# Side-chain swaps in a minibinder for dephospho-CoA kinase

The target is dephospho-CoA kinase from Carboxydothermus hydrogenoformans.

Target sequence: MLVLPIIGLTGGIASGKSTVSRILQELGFAIIDADRIARDILTPGHPAYQKVIDTFGKNILTEDGQIDRAKLGKIVFGNREKLLVLNSITHPEVLKEIRKKIKELTSSGIDWIVLDIPLLFEAKMTSLVDEIWVVYVPEEEQLKRLMARNGFSRDEALARIRAQMPLEEKVKLADVVIDNSGSIESTREQILTILQKWKWKDWSKK

Starting binder: MYEKVNRMMKLLVEYPDTGDPKIYNEIFEIMGENMEAIQKSTDPEVQALSWMLFLFFYDLAGFYFN

Predicted structure:
């Protein structure tokens, strides 16, 4: 019996991963936003929120009860023992929440799941997924898009691009590469061709 | 790599107080120059730094991966 694959969707800064994510959602995939899950575990009502307050004290809270991330960051980046403690609280909780979300979707009969993780490789999350899809554009296109989008100088844009695993290295590790350097229509046609050729087609005909 | 990791942590402490773009650029340069070593490290402190950069730096610095 085949287990339905979890697609891990990643790419590089300014590669247009959101374009691919939107197309997959339009085609019926459920999208799990890993960045939002990571941010949400430090909001009121989550176990990690309370553990962090218990460990670091209430002085890291804003007046409205949110964790002041700048204060918390300053504490942990200035103290290696506290860095390890915060890691031990947050890393397992993020993984737990992602796996819980996957289980909720599959239990409700949703078979086509995309885990949207921009830093899939850098955060060492590849074990969560069955297939890795990389949204690719050449580095010069990343530069052009990032400078236009954010108004960075070339040097500022390059520094940000190179603070991540090189996109060409991600391509080498990918099961599927989506070239997003052309039109949205070209990107959509690539996705449809891949899905039509893949053995998922046999499952969907049932 | 440890000397650069120590430098990066110092910069991450300084950034919230100043907001200086030069601090960003130096952090990004250190990350880029050391990405392979950081990714391959088995040192728990380096691994925790990588995770905390995912949680904090992209959010605090406005660095977005889209």
């Amino acid at each position: 019996m085949l287990v339905l694959p979890i697609i891990g969707l990643t790419g590089g800064i300014a590669s247009g991963k959101s374009t691919v994510s939107r197309i997959l959602q339009e085609l019926g995939f459920a999208i799990i936003d890993a960045d939002r899950i990571a941010r949400d575990i430090l909001t009121p009502g989550h176990p990690a929120y309370q553990k962090v307050i218990d460990t670091f004290g209430k002085n890291i809270l804003t007046e409205d009860g949110q964790i002041d991330r700048a204060k918390l960051g300053k504490i942990v980046f200035g103290n290696r023992e506290k860095l390890l403690v915060l890691n031990s609280i947050t890393h397992p909780e993020v993984l737990k929440e992602i796996r819980k979300k996957i289980k909720e979707l599959t239990s409700s009969g949703i078979d086509w799941i995309v885990l949207d993780i921009p830093l899939l490789f850098e955060a060492k999350m590849t074990s969560l997924v069955d297939e890795i899809w990389v949204v690719y554009v050449p580095e010069e296109e990343q530069l052009k898009r990032l400078m236009a989008r954010n108004g960075f100088s070339r040097d500022e844009a390059l520094a940000r691009i190179r603070a991540q695993m090189p996109l060409e290295e991600k391509v080498k590790l990918a099961d599927v590469v989506i070239d997003n350097s052309g039109s949205i229509e070209s990107t959509r046609e690539q996705i449809l061709t891949i899905l039509q050729k893949w053995k998922w087609k046999d499952w969907s005909k049932k | 790599m440890y000397e650069k990791v120590n430098r990066m942590m110092k910069l991450l402490v300084e950034y919230p107080d100043t907001g200086d773009p030069k601090i960003y650029n130096e952090i990004f340069e250190i990350m880029g120059e050391n990405m392979e070593a950081i990714q391959k490290s088995t040192d728990p402190e380096v691994q925790a730094l990588s995770w905390m950069l995912f949680l904090f730096f992209y959010d605090l610095a406005g660095f977005y991966f889209n």

Every structure and binding effect here is predicted by computer, not measured at the bench.

## The binder's tail and third helix

The first design puts leucine in place of binder Phe63, and is predicted to perform worse than the parent sequence, meaning the best design so far. Both side chains rest against target Ile13 and Arg160. The broader aromatic ring may suit this spot in the tail loop, but the contacts alone don't explain the loss.

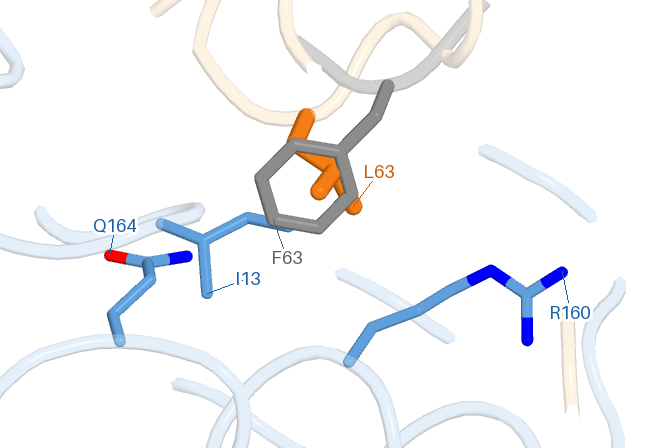
Leucine in place of binder Phe63 near target Ile13, Arg160 and Gln164, with the old side chain gray, the new one orange and the target blue. Throughout, dashed lines are the polar contacts of just the one model drawn; the text goes by what most predictions agree on, which may be fewer bonds.

Tyrosine in place of binder Leu60 is judged better in predicted binding, and this design becomes the parent sequence. The leucine, on helix 3, has no steady partner, whereas tyrosine lies against target Ala70, Gly73, Lys74 and Phe77. Alanine and glycine leave a shallow surface on that target helix, which a flat ring probably covers well.

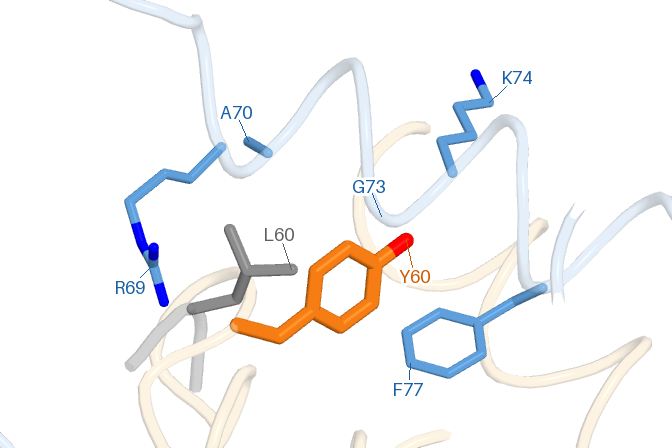
Tyrosine in place of binder Leu60, beside target Ala70, Gly73, Lys74 and Phe77.

With methionine in place of Leu12 and glutamate in place of Asn66, the binder is expected to be as good as its parent, and neither swap is kept. Methionine still touches target Phe77. In the tail, glutamate trades a hydrogen bond to target Asp35 for a salt bridge to target Lys17, perhaps an even exchange.

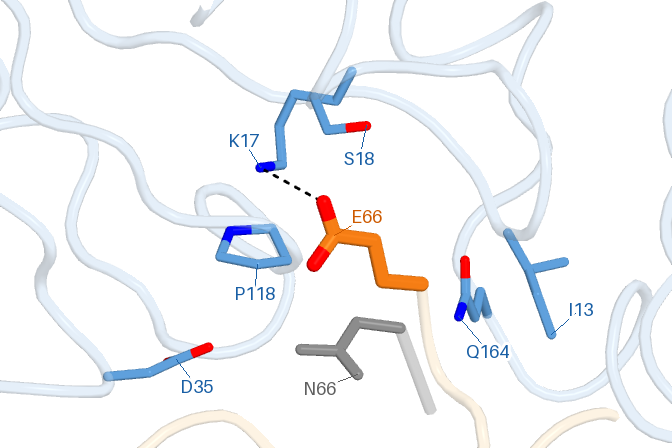
Glutamate in place of binder Asn66, near target Lys17, Asp35 and Pro118.

Leucines in place of binder Glu45 and Tyr60 bring a probable loss of predicted affinity, so the parent stays. Position 45 gives up its salt bridge to target Arg80, while position 60 keeps only target Ala70 from the patch the ring covered. Either change on helix 3 could be responsible.

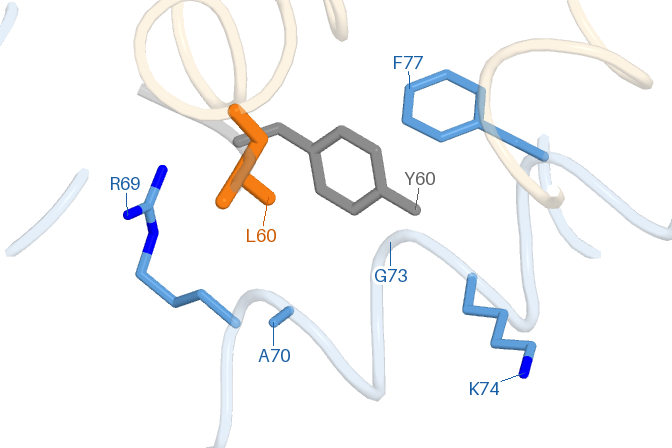
Leucine in place of binder Tyr60, beside target Ala70, Gly73, Lys74 and Phe77.

A design with leucine in place of binder Pro44 and valine in place of Phe57 performs worse than the parent in the prediction. Position 44 only grazes target Leu84 either way. The phenylalanine nestles among target Arg69, Leu72, Gly73, Phe77 and Leu86, while valine makes no lasting contact, so lost hydrophobic packing is a plausible cause.

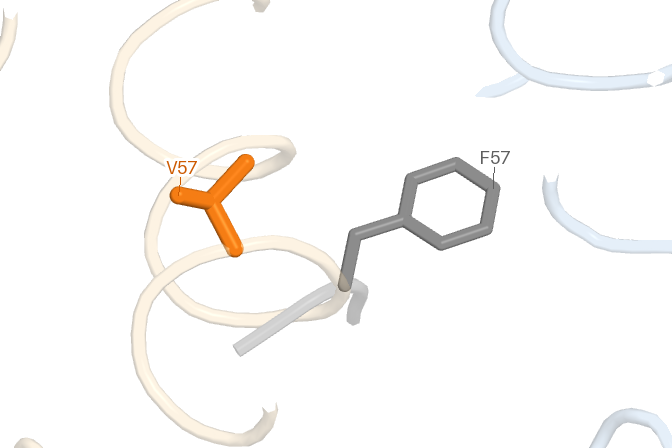
Valine in place of binder Phe57, with the old binder laid onto the new pose.

Tyrosine in place of binder Pro44, with serine in place of Phe65, is judged probably worse in modelled binding and is set aside. Tyrosine now leans on target Leu84. Serine hydrogen-bonds to target Asp35, but the backbone bond from this position to target Gln164 disappears. New contacts do not necessarily add up to a better design.

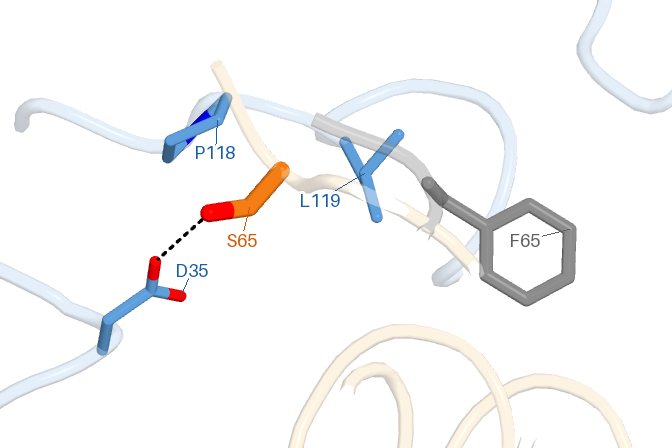
Serine in place of binder Phe65 near target Asp35, Pro118 and Leu119, with the old binder laid onto the new pose.

## The first helix and the surrounding interface

Alanine in place of Leu12 and isoleucine in place of Pro16 make a better predicted binder, and both swaps carry forward. Alanine still reaches target Phe77. Where proline had no steady contact, isoleucine meets target Ala70, Gly73, Lys74 and Phe77, the patch that binder Tyr60 reached earlier. Removing a proline may also steady helix 1, though neither swap is tested alone.

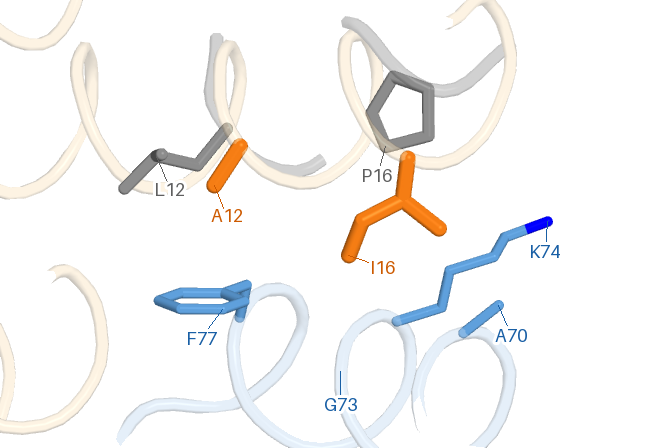
Isoleucine in place of binder Pro16 and alanine in place of Leu12, beside target Ala70, Gly73, Lys74 and Phe77.

Glutamine in place of binder Tyr2, with tyrosine in place of Ser50, leaves predicted affinity about level, so the parent stands. Glutamine keeps a backbone hydrogen bond to target Arg80 and adds one through its side chain. The new tyrosine presses on target Glu122, which serine only brushed, and bonds to the backbone of target Ala163, without a net benefit.

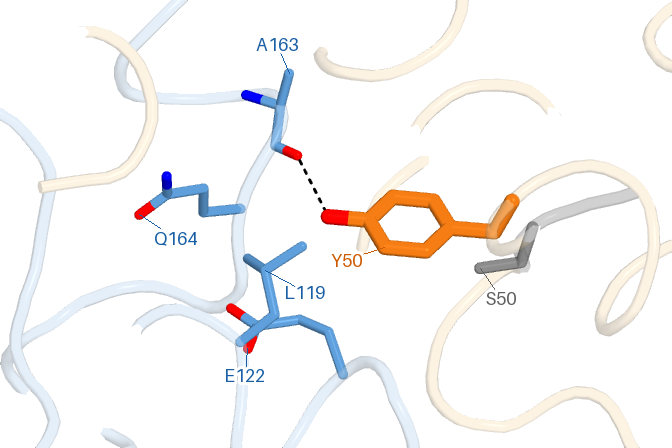
Tyrosine in place of binder Ser50, near target Glu122 and Ala163.

With lysine in place of Met9 and isoleucine in place of Trp51, the binder is predicted to perform worse than its parent. Methionine fits against target Phe77, Arg80 and Leu83, while lysine keeps only Phe77 and brings a positive charge to a greasy spot beside an arginine. Isoleucine retains just target His91 from tryptophan's broad footprint. The pairing leaves open which swap matters.

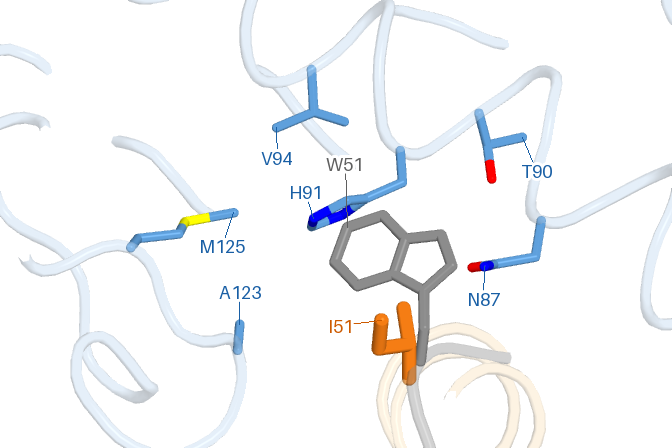
Isoleucine in place of binder Trp51, among target Thr90, His91, Val94 and Met125.

Isoleucine in place of binder Val5, with glycine in place of Phe63, is judged worse in computed binding. Position 5 loses touch with target Arg80, and position 63 loses its backbone hydrogen bond to target Arg149. Glycine may loosen the tail, and the result agrees with the earlier cost of removing this ring.

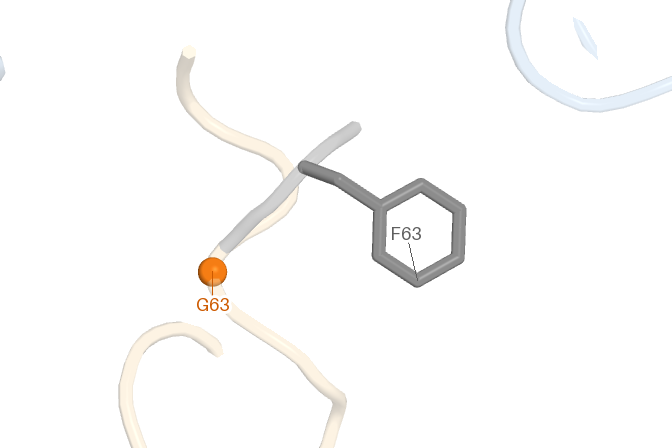
Glycine in place of binder Phe63, with the old binder laid onto the new pose.

Glutamine in place of Asn6 and arginine in place of Asp17 give a weaker predicted binder, and the parent again stays. Glutamine drops the hydrogen bond to target Arg80. Aspartate forms a salt bridge with target Lys74, which arginine hardly reaches. Turning an attractive pair into like charges is the likelier problem.

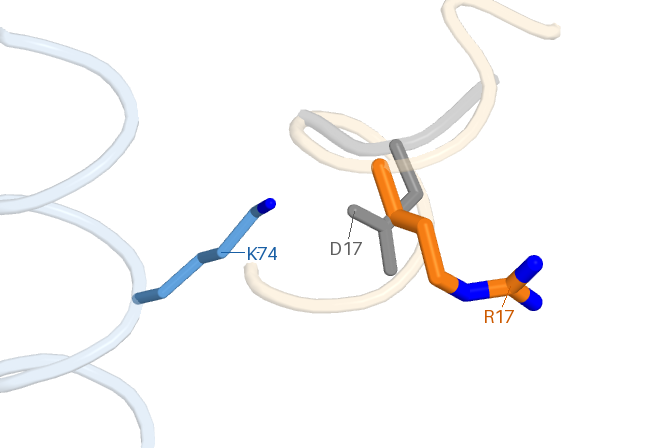
Arginine in place of binder Asp17, near target Lys74.

## The second helix and the helical binding face

Leucine in place of binder Tyr24, with tyrosine in place of Ser50, brings a slight gain in predicted affinity and becomes the parent sequence. Leucine, on helix 2, mostly withdraws from target Arg160, while the new tyrosine again meets target Glu122 and the backbone of Ala163. That tyrosine gave no net gain in its earlier pairing, so it cannot take sole credit.

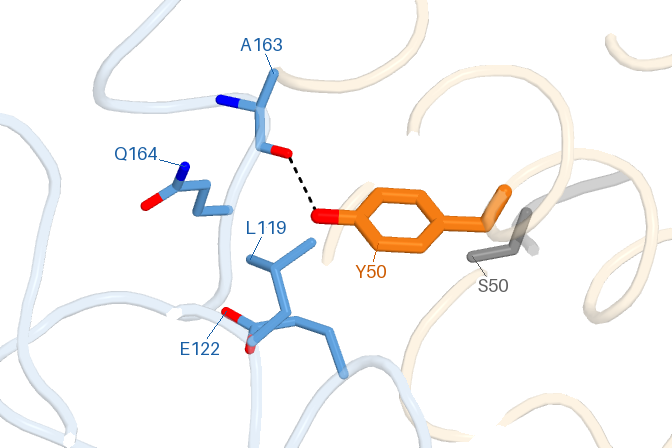
Tyrosine in place of binder Ser50, with target Leu119, Glu122, Ala163 and Gln164.

Arginine in place of binder Asn6 is predicted to perform on par with the parent and is not kept. A hydrogen bond to target Arg80 gives way to direct packing between the two arginines. That contact may offset the repulsion of their charges.

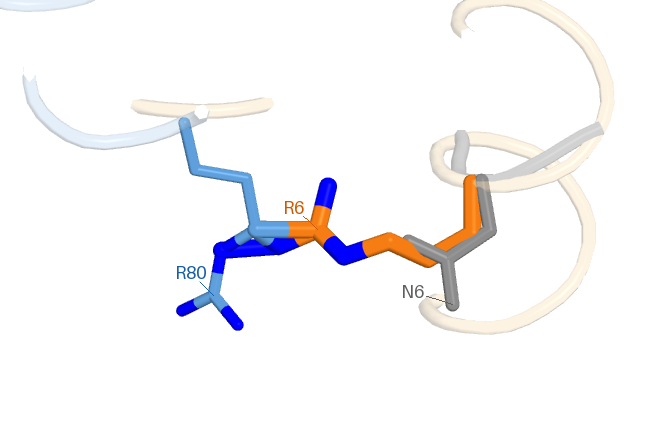
Arginine in place of binder Asn6, beside target Arg80.

Threonine in place of binder Trp51 is judged equivalent in modelled binding, and tryptophan stays. The large side chain hydrogen-bonds to target Thr90 and covers target His91, Val94, Ala123 and Met125, whereas threonine merely skims target Asn87. The contacts don't explain this tolerance, but it points toward the lysine at binder position 9 as the trouble in the earlier pair.

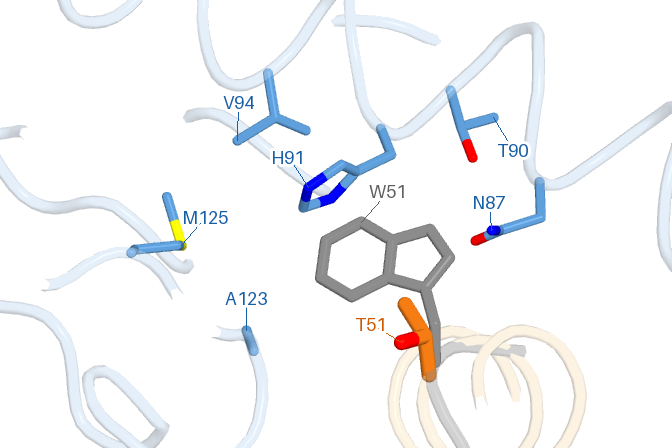
Threonine in place of binder Trp51, among target Asn87, Thr90, His91 and Met125.

With methionine in place of Phe28 and glutamate in place of Tyr58, the binder is expected to match its parent, which is retained. Methionine covers the same target residues as the ring: Ala159, Arg160 and Ala163. Glutamate gains a salt bridge to target Arg39 but sits near target Asp35, so attraction and repulsion may cancel.

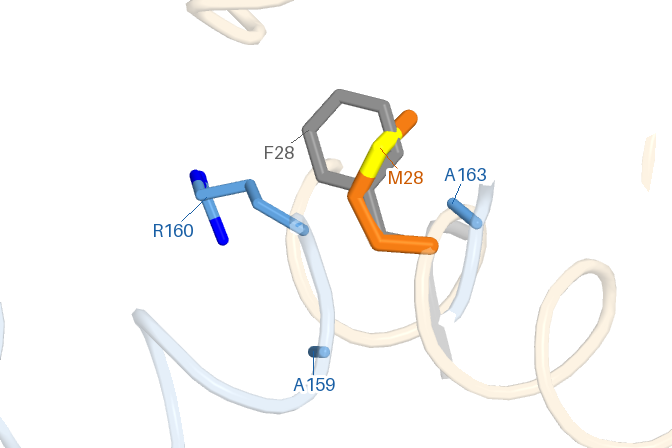
Methionine in place of binder Phe28, beside target Ala159, Arg160 and Ala163.

Glutamine in place of binder Met52 makes little difference to predicted affinity and is left behind. It fills the same space among target Phe77, Leu83, Leu86 and Asn87, adding hydrogen bonds to target Asn87 and Thr90. Those bonds may just repay the cost of taking a polar amide out of water.

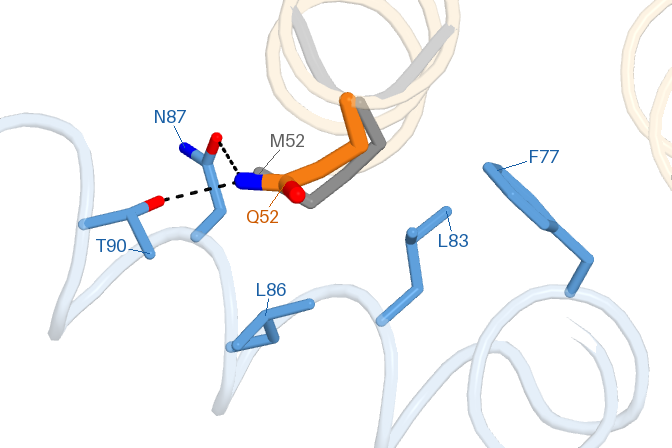
Glutamine in place of binder Met52, among target Phe77, Leu83, Leu86, Asn87 and Thr90.

Isoleucine in place of binder Met31 performs level with the parent in the prediction, so methionine remains. Both rest on target Ala163, a small nonpolar contact that either shape seems able to supply.

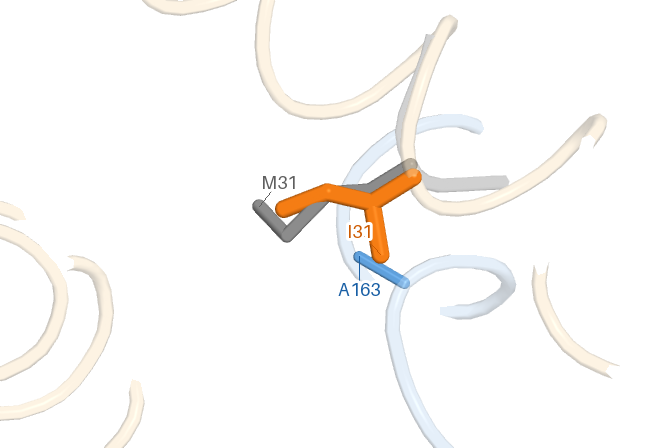
Isoleucine in place of binder Met31, beside target Ala163.

Lysine in place of binder Tyr50, with glutamate in place of Tyr58, is judged equivalent in computed binding, and neither is adopted. Lysine exchanges tyrosine's contacts for a hydrogen bond to the backbone of target Glu122, close to the like charge of target Lys124. Glutamate finds no steady partner this time, suggesting that its earlier salt bridge is not dependable.

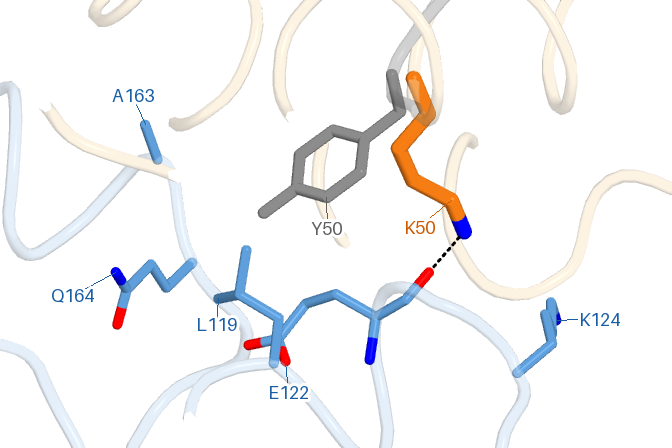
Lysine in place of binder Tyr50, near target Glu122, Lys124 and Ala163.

## The whole interface

The best design overall carries alanine in place of Leu12, isoleucine in place of Pro16, leucine in place of Tyr24, and tyrosines in place of Ser50 and Leu60. It is predicted to bind far better than the start, with a confidently modelled interface.

Final binder: MYEKVNRMMKLAVEYIDTGDPKILNEIFEIMGENMEAIQKSTDPEVQALYWMLFLFFYDYAGFYFN

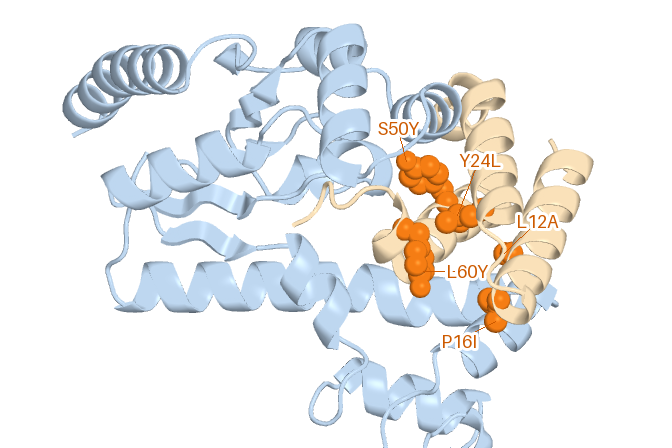
The final complex, with the target pale blue, the binder pale orange and side chains that differ from the start as orange spheres.

The predictions chiefly favor nonpolar coverage of the target helix from Ala70 to Phe77. Both clear gains include a substantial side chain on this side of the binder: tyrosine at 60 and, as part of a pair, isoleucine at 16. In the final model, binder Ile16 covers target Ala70, Gly73 and Lys74, and Tyr60 is no longer among the steady contacts. Binder Met9, Phe56 and Phe57 help surround target Phe77.

Around that patch, the predictions favor acids facing the target's bases, with binder Asp17 opposite target Lys74 and, less certainly, binder Glu45 opposite target Arg80. The tail does best with phenylalanine at 63. Binder positions 6, 28, 31, 50, 51, 52 and 58 each tolerate at least one alternative, and extra hydrogen bonds alone bring no reliable gain.

The swaps to avoid appear to be those that shrink the binder's rings at 57, 60 or 63, or put positive charge at 9 or 17, bearing in mind that much of this evidence comes from paired swaps.